Scientist: The target is a bifunctional adenosylcobalamin biosynthesis protein from Gammaproteobacteria, and the binder is a 67-residue minibinder.

Target sequence: MKHLVLGGVRSGKSAFAQQQVAQSGDPVCYIATSQIKDEEMAARVLAHQQNRPSDWQLIEEPIALASSLASLNKSGQSVIVECITLWLTNLLCLEDEERFEQETTAFLRAVAAFQGELVIVSSEVGLGIMPINVMARRFADEAGVLNQKLAKLTDRVTLVAAGLAMPLKSSL

Starting binder sequence: GRSRRERREIRRELRAAFREARRLFREYGVDLPAPLRDEDEFVERFVDHPLEAIAFLVFIRVYYLDN

What does the site look like?

Colleague: It spans mostly helices and loops. The target offers nonpolar side chains such as M41, L86, M130 and F139, along with charged ones such as R10, K13, D38 and E40. The binder meets them chiefly through helix 3, with help from helix 1 and its loops. Nothing here is measured: the structures are predicted, and each outcome comes from comparing computed interfaces.

Scientist: Call the best design so far the parent. What does the first trial, A55Q, do?

Colleague: It is computed to be favorable. The binder's A55, in helix 3, only grazes the target's T89 and C93. Glutamine packs against both and hydrogen-bonds to Q35, K37 and N90, so its longer, polar side chain seems to reach partners that alanine cannot. Although binder R61 loses its hydrogen bond to the backbone of target E124, A55Q is carried forward.

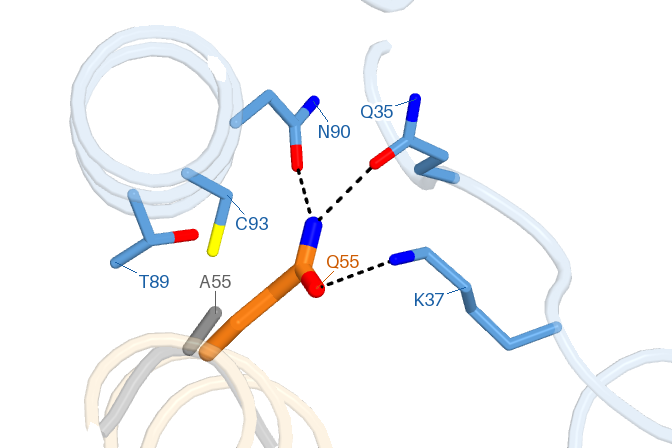
A55Q beside target Q35, K37, T89, N90 and C93, with the old side chain gray, the new one orange and target residues blue. Here and below, any dashes link polar atoms that lie close in one sampled model; some don't hold up in repeat predictions, and the text doesn't count them.

Scientist: What about Q55D, V58N and Y64N together, all in helix 3?

Colleague: Predicted affinity is far lower, so the parent stays. In the parent, Q55 has its hydrogen bonds, V58 lies against target T85, L86, T89 and F139, and Y64 engages target E40 and R44. The variant cannot be placed reliably, leaving its contacts unknown. Putting polar asparagine on a largely nonpolar patch may be costly, but no change can be singled out.

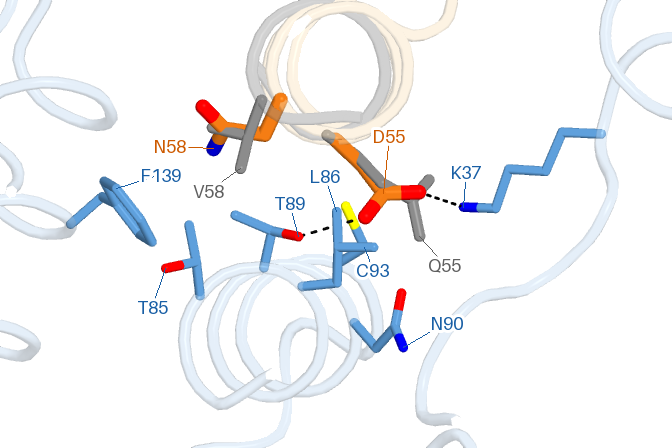
Q55D and V58N with target K37, L86, T89, N90 and F139.

Scientist: And I54K, in the same helix?

Colleague: It underperforms in silico and is dropped. The binder's I54 rests on the target's M130, M135, A136 and F139. Lysine keeps all but M135, yet it brings a charge into hydrophobic surroundings, where it probably sheds water without finding a compensating partner.

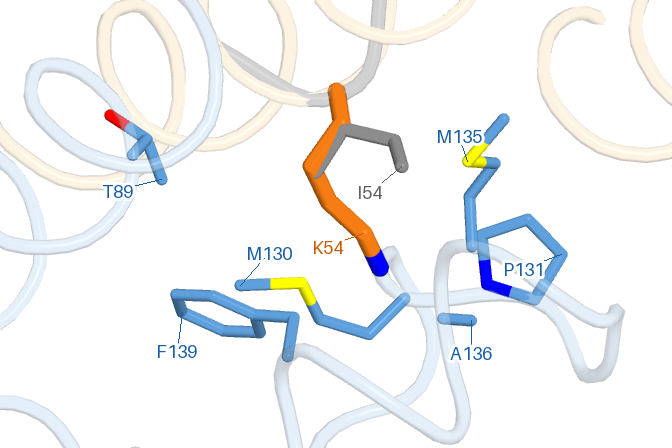
I54K among target M130, M135, A136 and F139.

Scientist: How does Y28R, in helix 1, fare?

Colleague: Predicted affinity is about the same, and the parent keeps Y28. Tyrosine packs against target V9 and R10, whereas arginine puts a positive charge near that of R10. Elsewhere, binder V58 gains target V125 and L127, and binder D66 gains packing on V9, which may offset the repulsion.

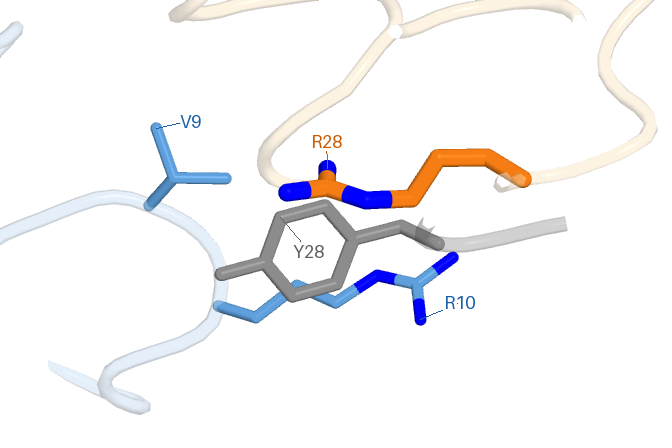
Y28R next to target V9 and R10.

Scientist: Suppose A34F, L51D and F59L come together.

Colleague: That set is computed to be unfavorable and is not kept. At binder loop position 34, the backbone hydrogen bond to target E40 disappears. In helix 3, L51 packs on target L92, E95 and M135, while aspartate touches C93 and sits near the like-charged E95. L59 retains target M41 but trades V45 for I36 and L86. Binder Y64 also loses its hydrogen bond to E40. Repulsion and lost hydrogen bonds could both contribute.

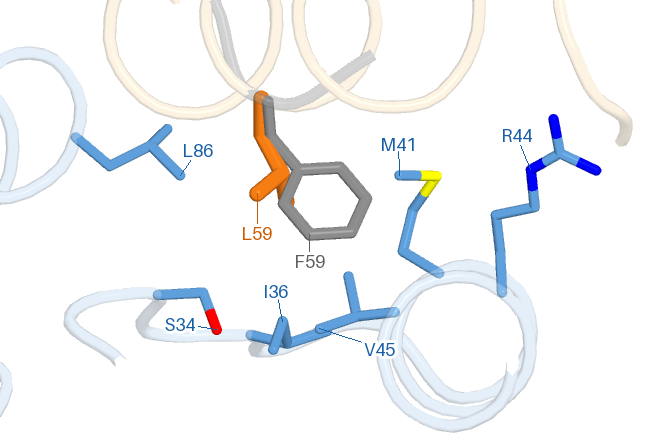
F59L with target I36, M41, V45 and L86.

Scientist: What happens with N67Q, at the binder's C-terminus?

Colleague: The change is computed to be neutral, so N67 remains. Asparagine merely brushes target R10, G12 and S14, while glutamine hydrogen-bonds to H48. A bond from a chain end, which is often mobile and exposed to water, may be worth little.

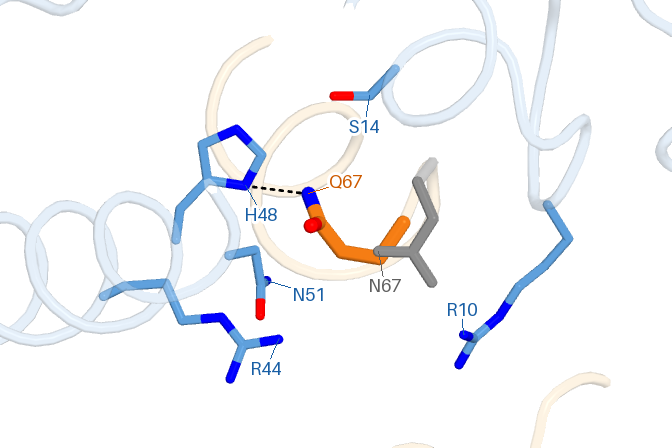
N67Q near target R10, S14 and H48.

Scientist: Take E13D in helix 1, with E52Y and R61Y in helix 3.

Colleague: They perform about like the parent in silico and are not adopted. Binder R61 packs on target V9 and V125; tyrosine adds G8, E124 and I129, and hydrogen-bonds to the backbones of V9 and E124. Y52 settles against target C93, which glutamate hardly reaches. However, D13 loses the hydrogen bond to target N133, and Q55 the one to target K37, so gains and losses may cancel.

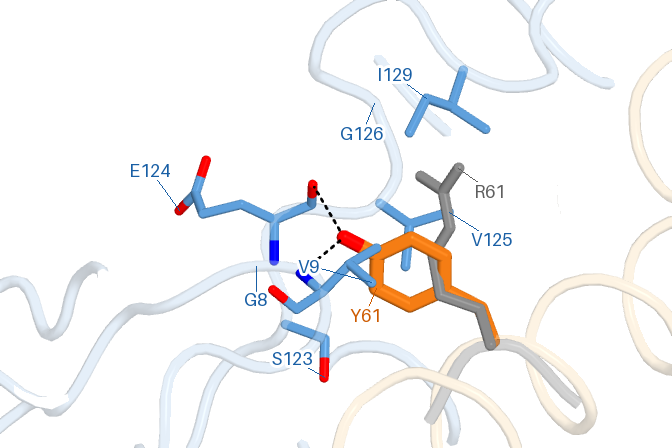
R61Y with target G8, V9, E124, V125 and I129.

Scientist: What does I54L do?

Colleague: Predicted affinity is higher, and L54 joins the parent. Leucine keeps target M130 and F139 while giving up M135 and A136, and nearby binder V58 gains target V125. The local contacts alone don't explain the gain. Perhaps leucine's different branching lets helix 3 sit more comfortably while staying hydrophobic, as lysine does not.

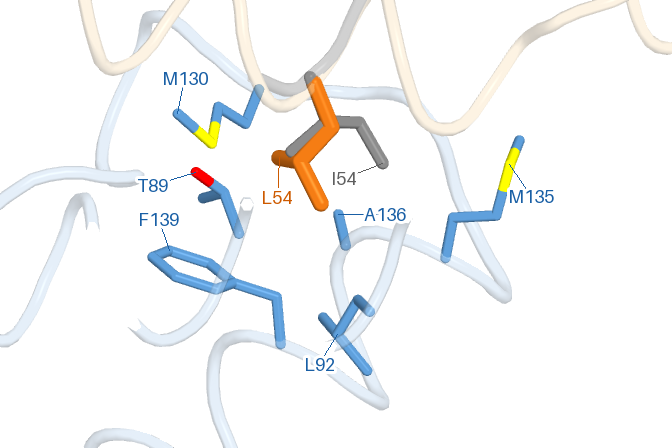
I54L beside target M130, M135, A136 and F139.

Scientist: From there, how about L51M, L54I and V58F?

Colleague: The combination underperforms in silico, leaving the parent as it is. M51 keeps most of leucine's partners but loses target E95. I54 shifts from target M130 and F139 to I132, M135 and A136. F58 holds target T89 and F139 but loses T85, L86 and V125. The bulky ring may displace the helix, though the trial also reverses the favorable I54L.

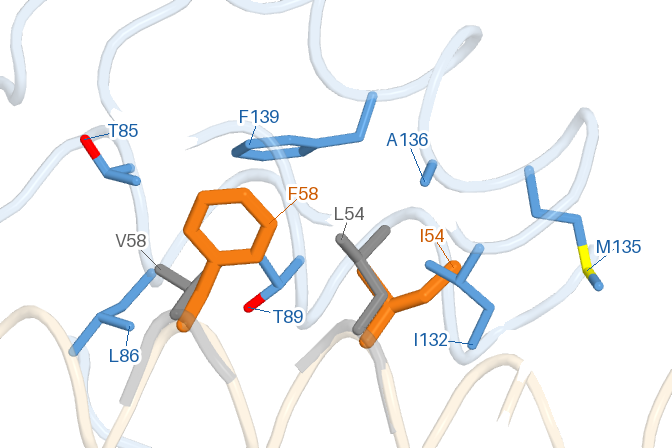
V58F and L54I with target L86, T89, I132, M135 and F139.

Scientist: And L24F, R45A and L54N, one in each helix?

Colleague: These are computed to be strongly unfavorable and are discarded. F24 gains packing on target V9, G128 and I129, and A45 gives up a faint contact with target D38. N54 keeps target F139 but loses M130. Binder A17, A34 and P50 also lose contacts. A polar residue at 54 is a plausible cause, given I54K, but it is not isolated here.

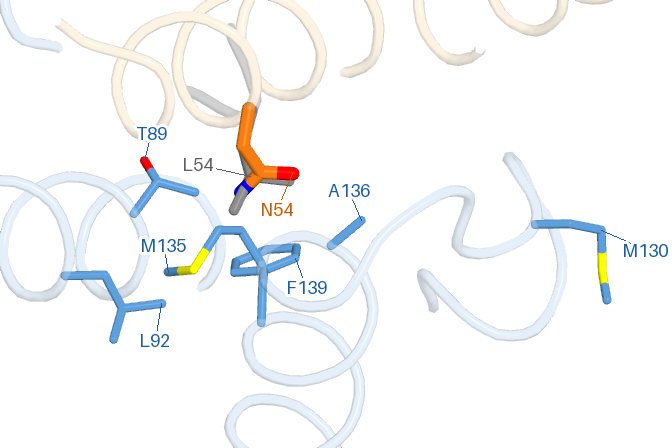
L54N with target M130, M135 and F139.

Scientist: What about D66Q, in the binder's tail?

Colleague: Predicted affinity is essentially unchanged, and D66 stays. Aspartate forms a salt bridge with target K13, hydrogen-bonds to the R10 backbone and packs on V9. Glutamine offers just a hydrogen bond to K13, which suggests that a neutral polar partner is enough there.

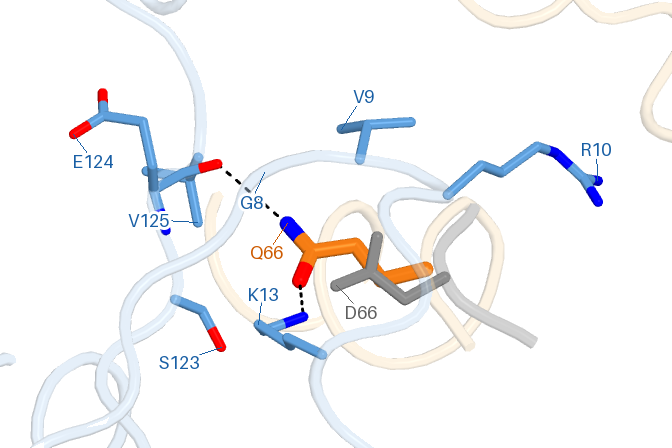
D66Q near target V9, R10 and K13.

Scientist: How do L32P, A34R and P35R do, in the loop after helix 1?

Colleague: Together they outperform the parent in silico, and all are carried forward. Binder P35 scarcely meets target E40, whereas R35 forms a salt bridge with target D38. R34 preserves the backbone hydrogen bond to E40, and position 32 has no stable target contact before or after. Binder L57 also gains target M130. Positive charge plausibly suits this acidic stretch, although moving the proline could reshape the loop too.

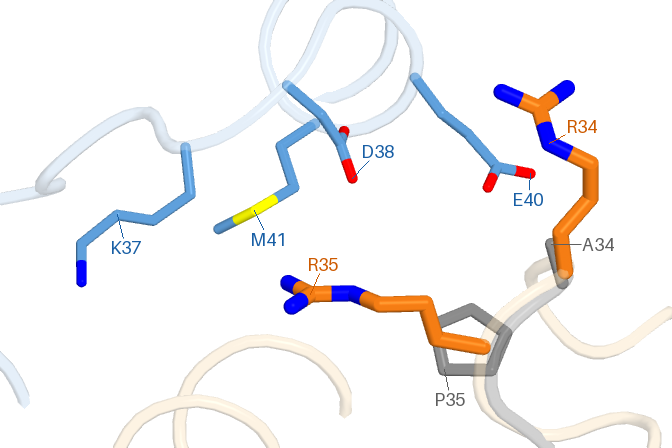
A34R and P35R beside target K37, D38, E40 and M41.

Scientist: Consider V30D in that loop, with Y64Q and L65I in helix 3.

Colleague: Predicted affinity is lower, so none is retained. D30 turns a marginal contact with target R10 into a salt bridge. But Q64 loses tyrosine's packing on target R44, and I65, though still on target V9, loses the backbone-to-backbone hydrogen bond with R10. Binder Y63 also loses its backbone bond to R44. Loosening this end of the helix may outweigh the new charge pair.

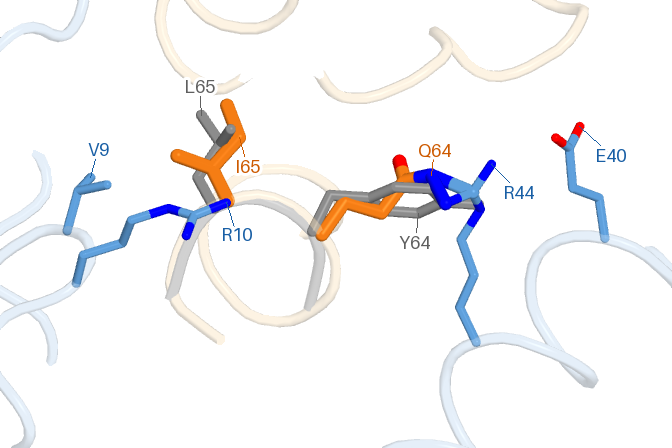
L65I and Y64Q with target V9, R10, E40 and R44.

Scientist: What comes of E13D, A17G and Y63V?

Colleague: This trio is computed to be favorable and becomes the parent. In helix 1, D13 and G17 only skim the target's P131 to N133 loop, where their predecessors pack. In helix 3, V63 keeps target V45 and H48 and the backbone bond to R44, exchanging packing on S34 for R44. Binder Y64 gains a backbone bond to R44 as well. A closer fit around R44 could explain the result, but the credit belongs to the set.

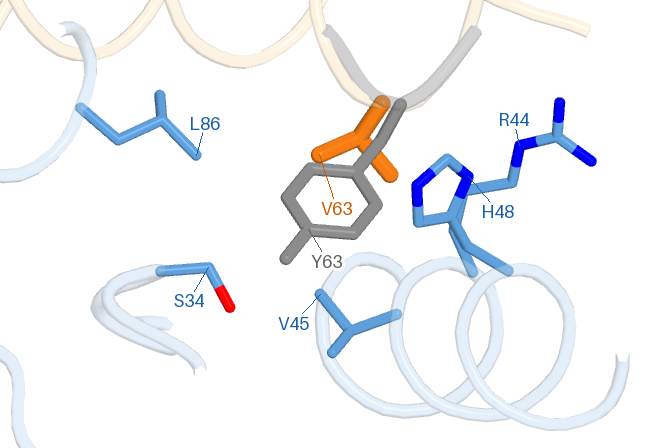
Y63V among target S34, R44, V45 and H48.

Scientist: And A16I, in helix 1?

Colleague: It comes out level with the parent in silico and is not taken up. Alanine and isoleucine both rest on target P131, so the extra bulk finds no new partner.

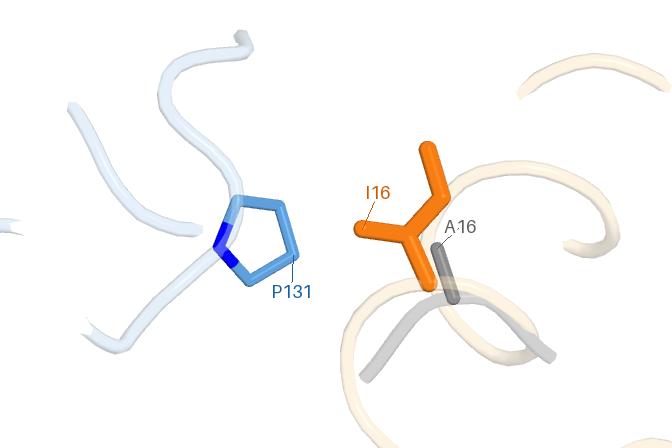
A16I next to target P131.

Scientist: What does H49R do, in the loop before helix 3?

Colleague: It is computed to be neutral, and H49 stays. Neither side chain makes lasting contact with the target. Binder V58 picks up target I129, with no evident benefit.

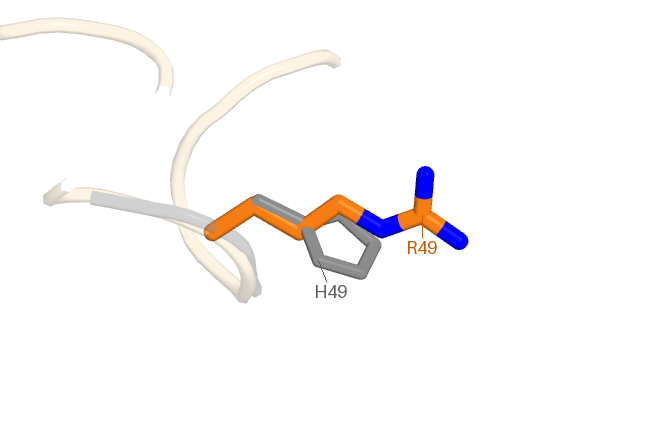
H49R, with no target residue close enough to be drawn.

Scientist: How about P50L, at the start of helix 3?

Colleague: Predicted affinity holds about steady, so the parent keeps proline. Either residue lies against target M135. Binder L57 gains target I129 while binder F59 loses target S34, apparently an even exchange.

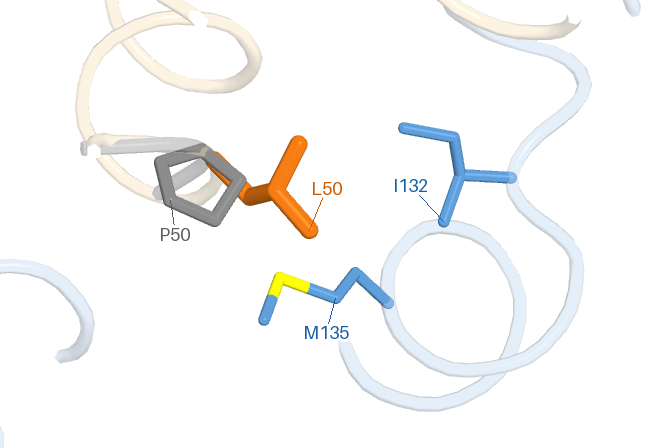
P50L with target I132 and M135.

Scientist: And R61Y by itself?

Colleague: It underperforms in silico, and R61 remains. Arginine packs on target V125 and I129. Tyrosine keeps those, adds V9 and G126, and hydrogen-bonds to the G126 backbone, so the contacts don't account for the loss. The earlier neutral trial containing R61Y has a different parent and accompanying changes, either of which might mask a cost.

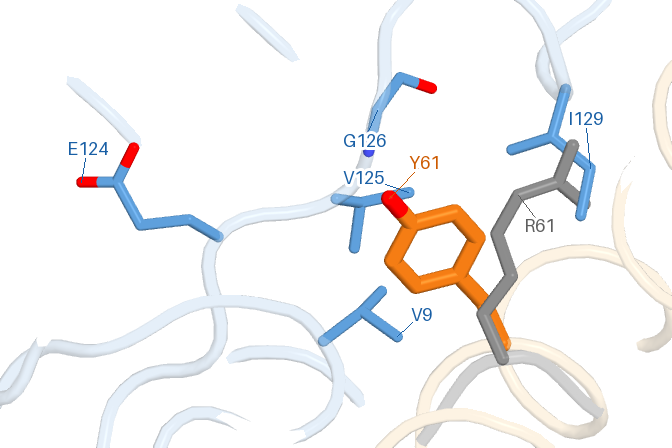
R61Y beside target V9, V125, G126 and I129.

Scientist: Which design is best overall?

Colleague: The one carrying E13D, A17G, L32P, A34R, P35R, I54L, A55Q and Y63V. Its predicted affinity is far higher than that of the starting design, and its interface is modelled with confidence.

Final binder sequence: GRSRRERREIRRDLRAGFREARRLFREYGVDPPRRLRDEDEFVERFVDHPLEALQFLVFIRVVYLDN

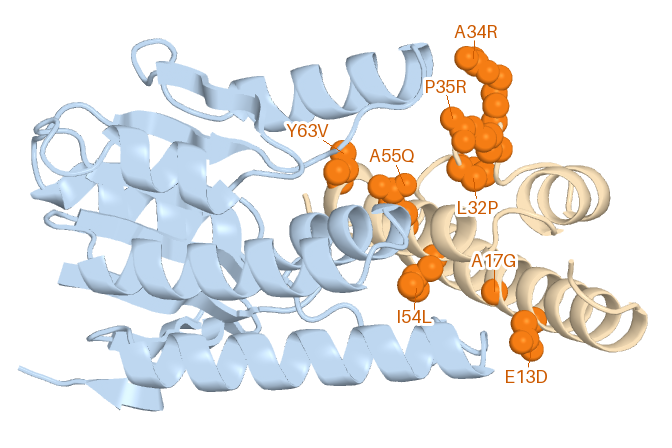
The whole final complex, with the target pale blue, the binder pale orange and side chains that differ from the start as orange spheres.

Scientist: So what does this target want from a binder?

Colleague: The predictions favor an interface carried by helix 3. The clearest evidence, from single changes, supports leucine at 54 against target M130 and F139, and glutamine at 55 reaching target Q35, K37 and N90. Around them, the favored design has nonpolar L51, V58, F59 and V62, with arginine preferred to tyrosine at 61. Grouped changes suggest, less firmly, valine at 63 and tyrosine at 64 beside target R44, and a positive loop at 34 and 35 facing target D38 and E40. Position 66 accepts either aspartate or glutamine opposite target K13.

The predictions argue against lysine at 54 and, more tentatively, against asparagine at 54 or 58, a bulky ring at 58, or acidic residues at 51 and 55. Larger side chains at 16, 49, 50 and 67 bring no clear computed gain. Matching the shape and polarity of each patch appears to matter more than simply adding contacts.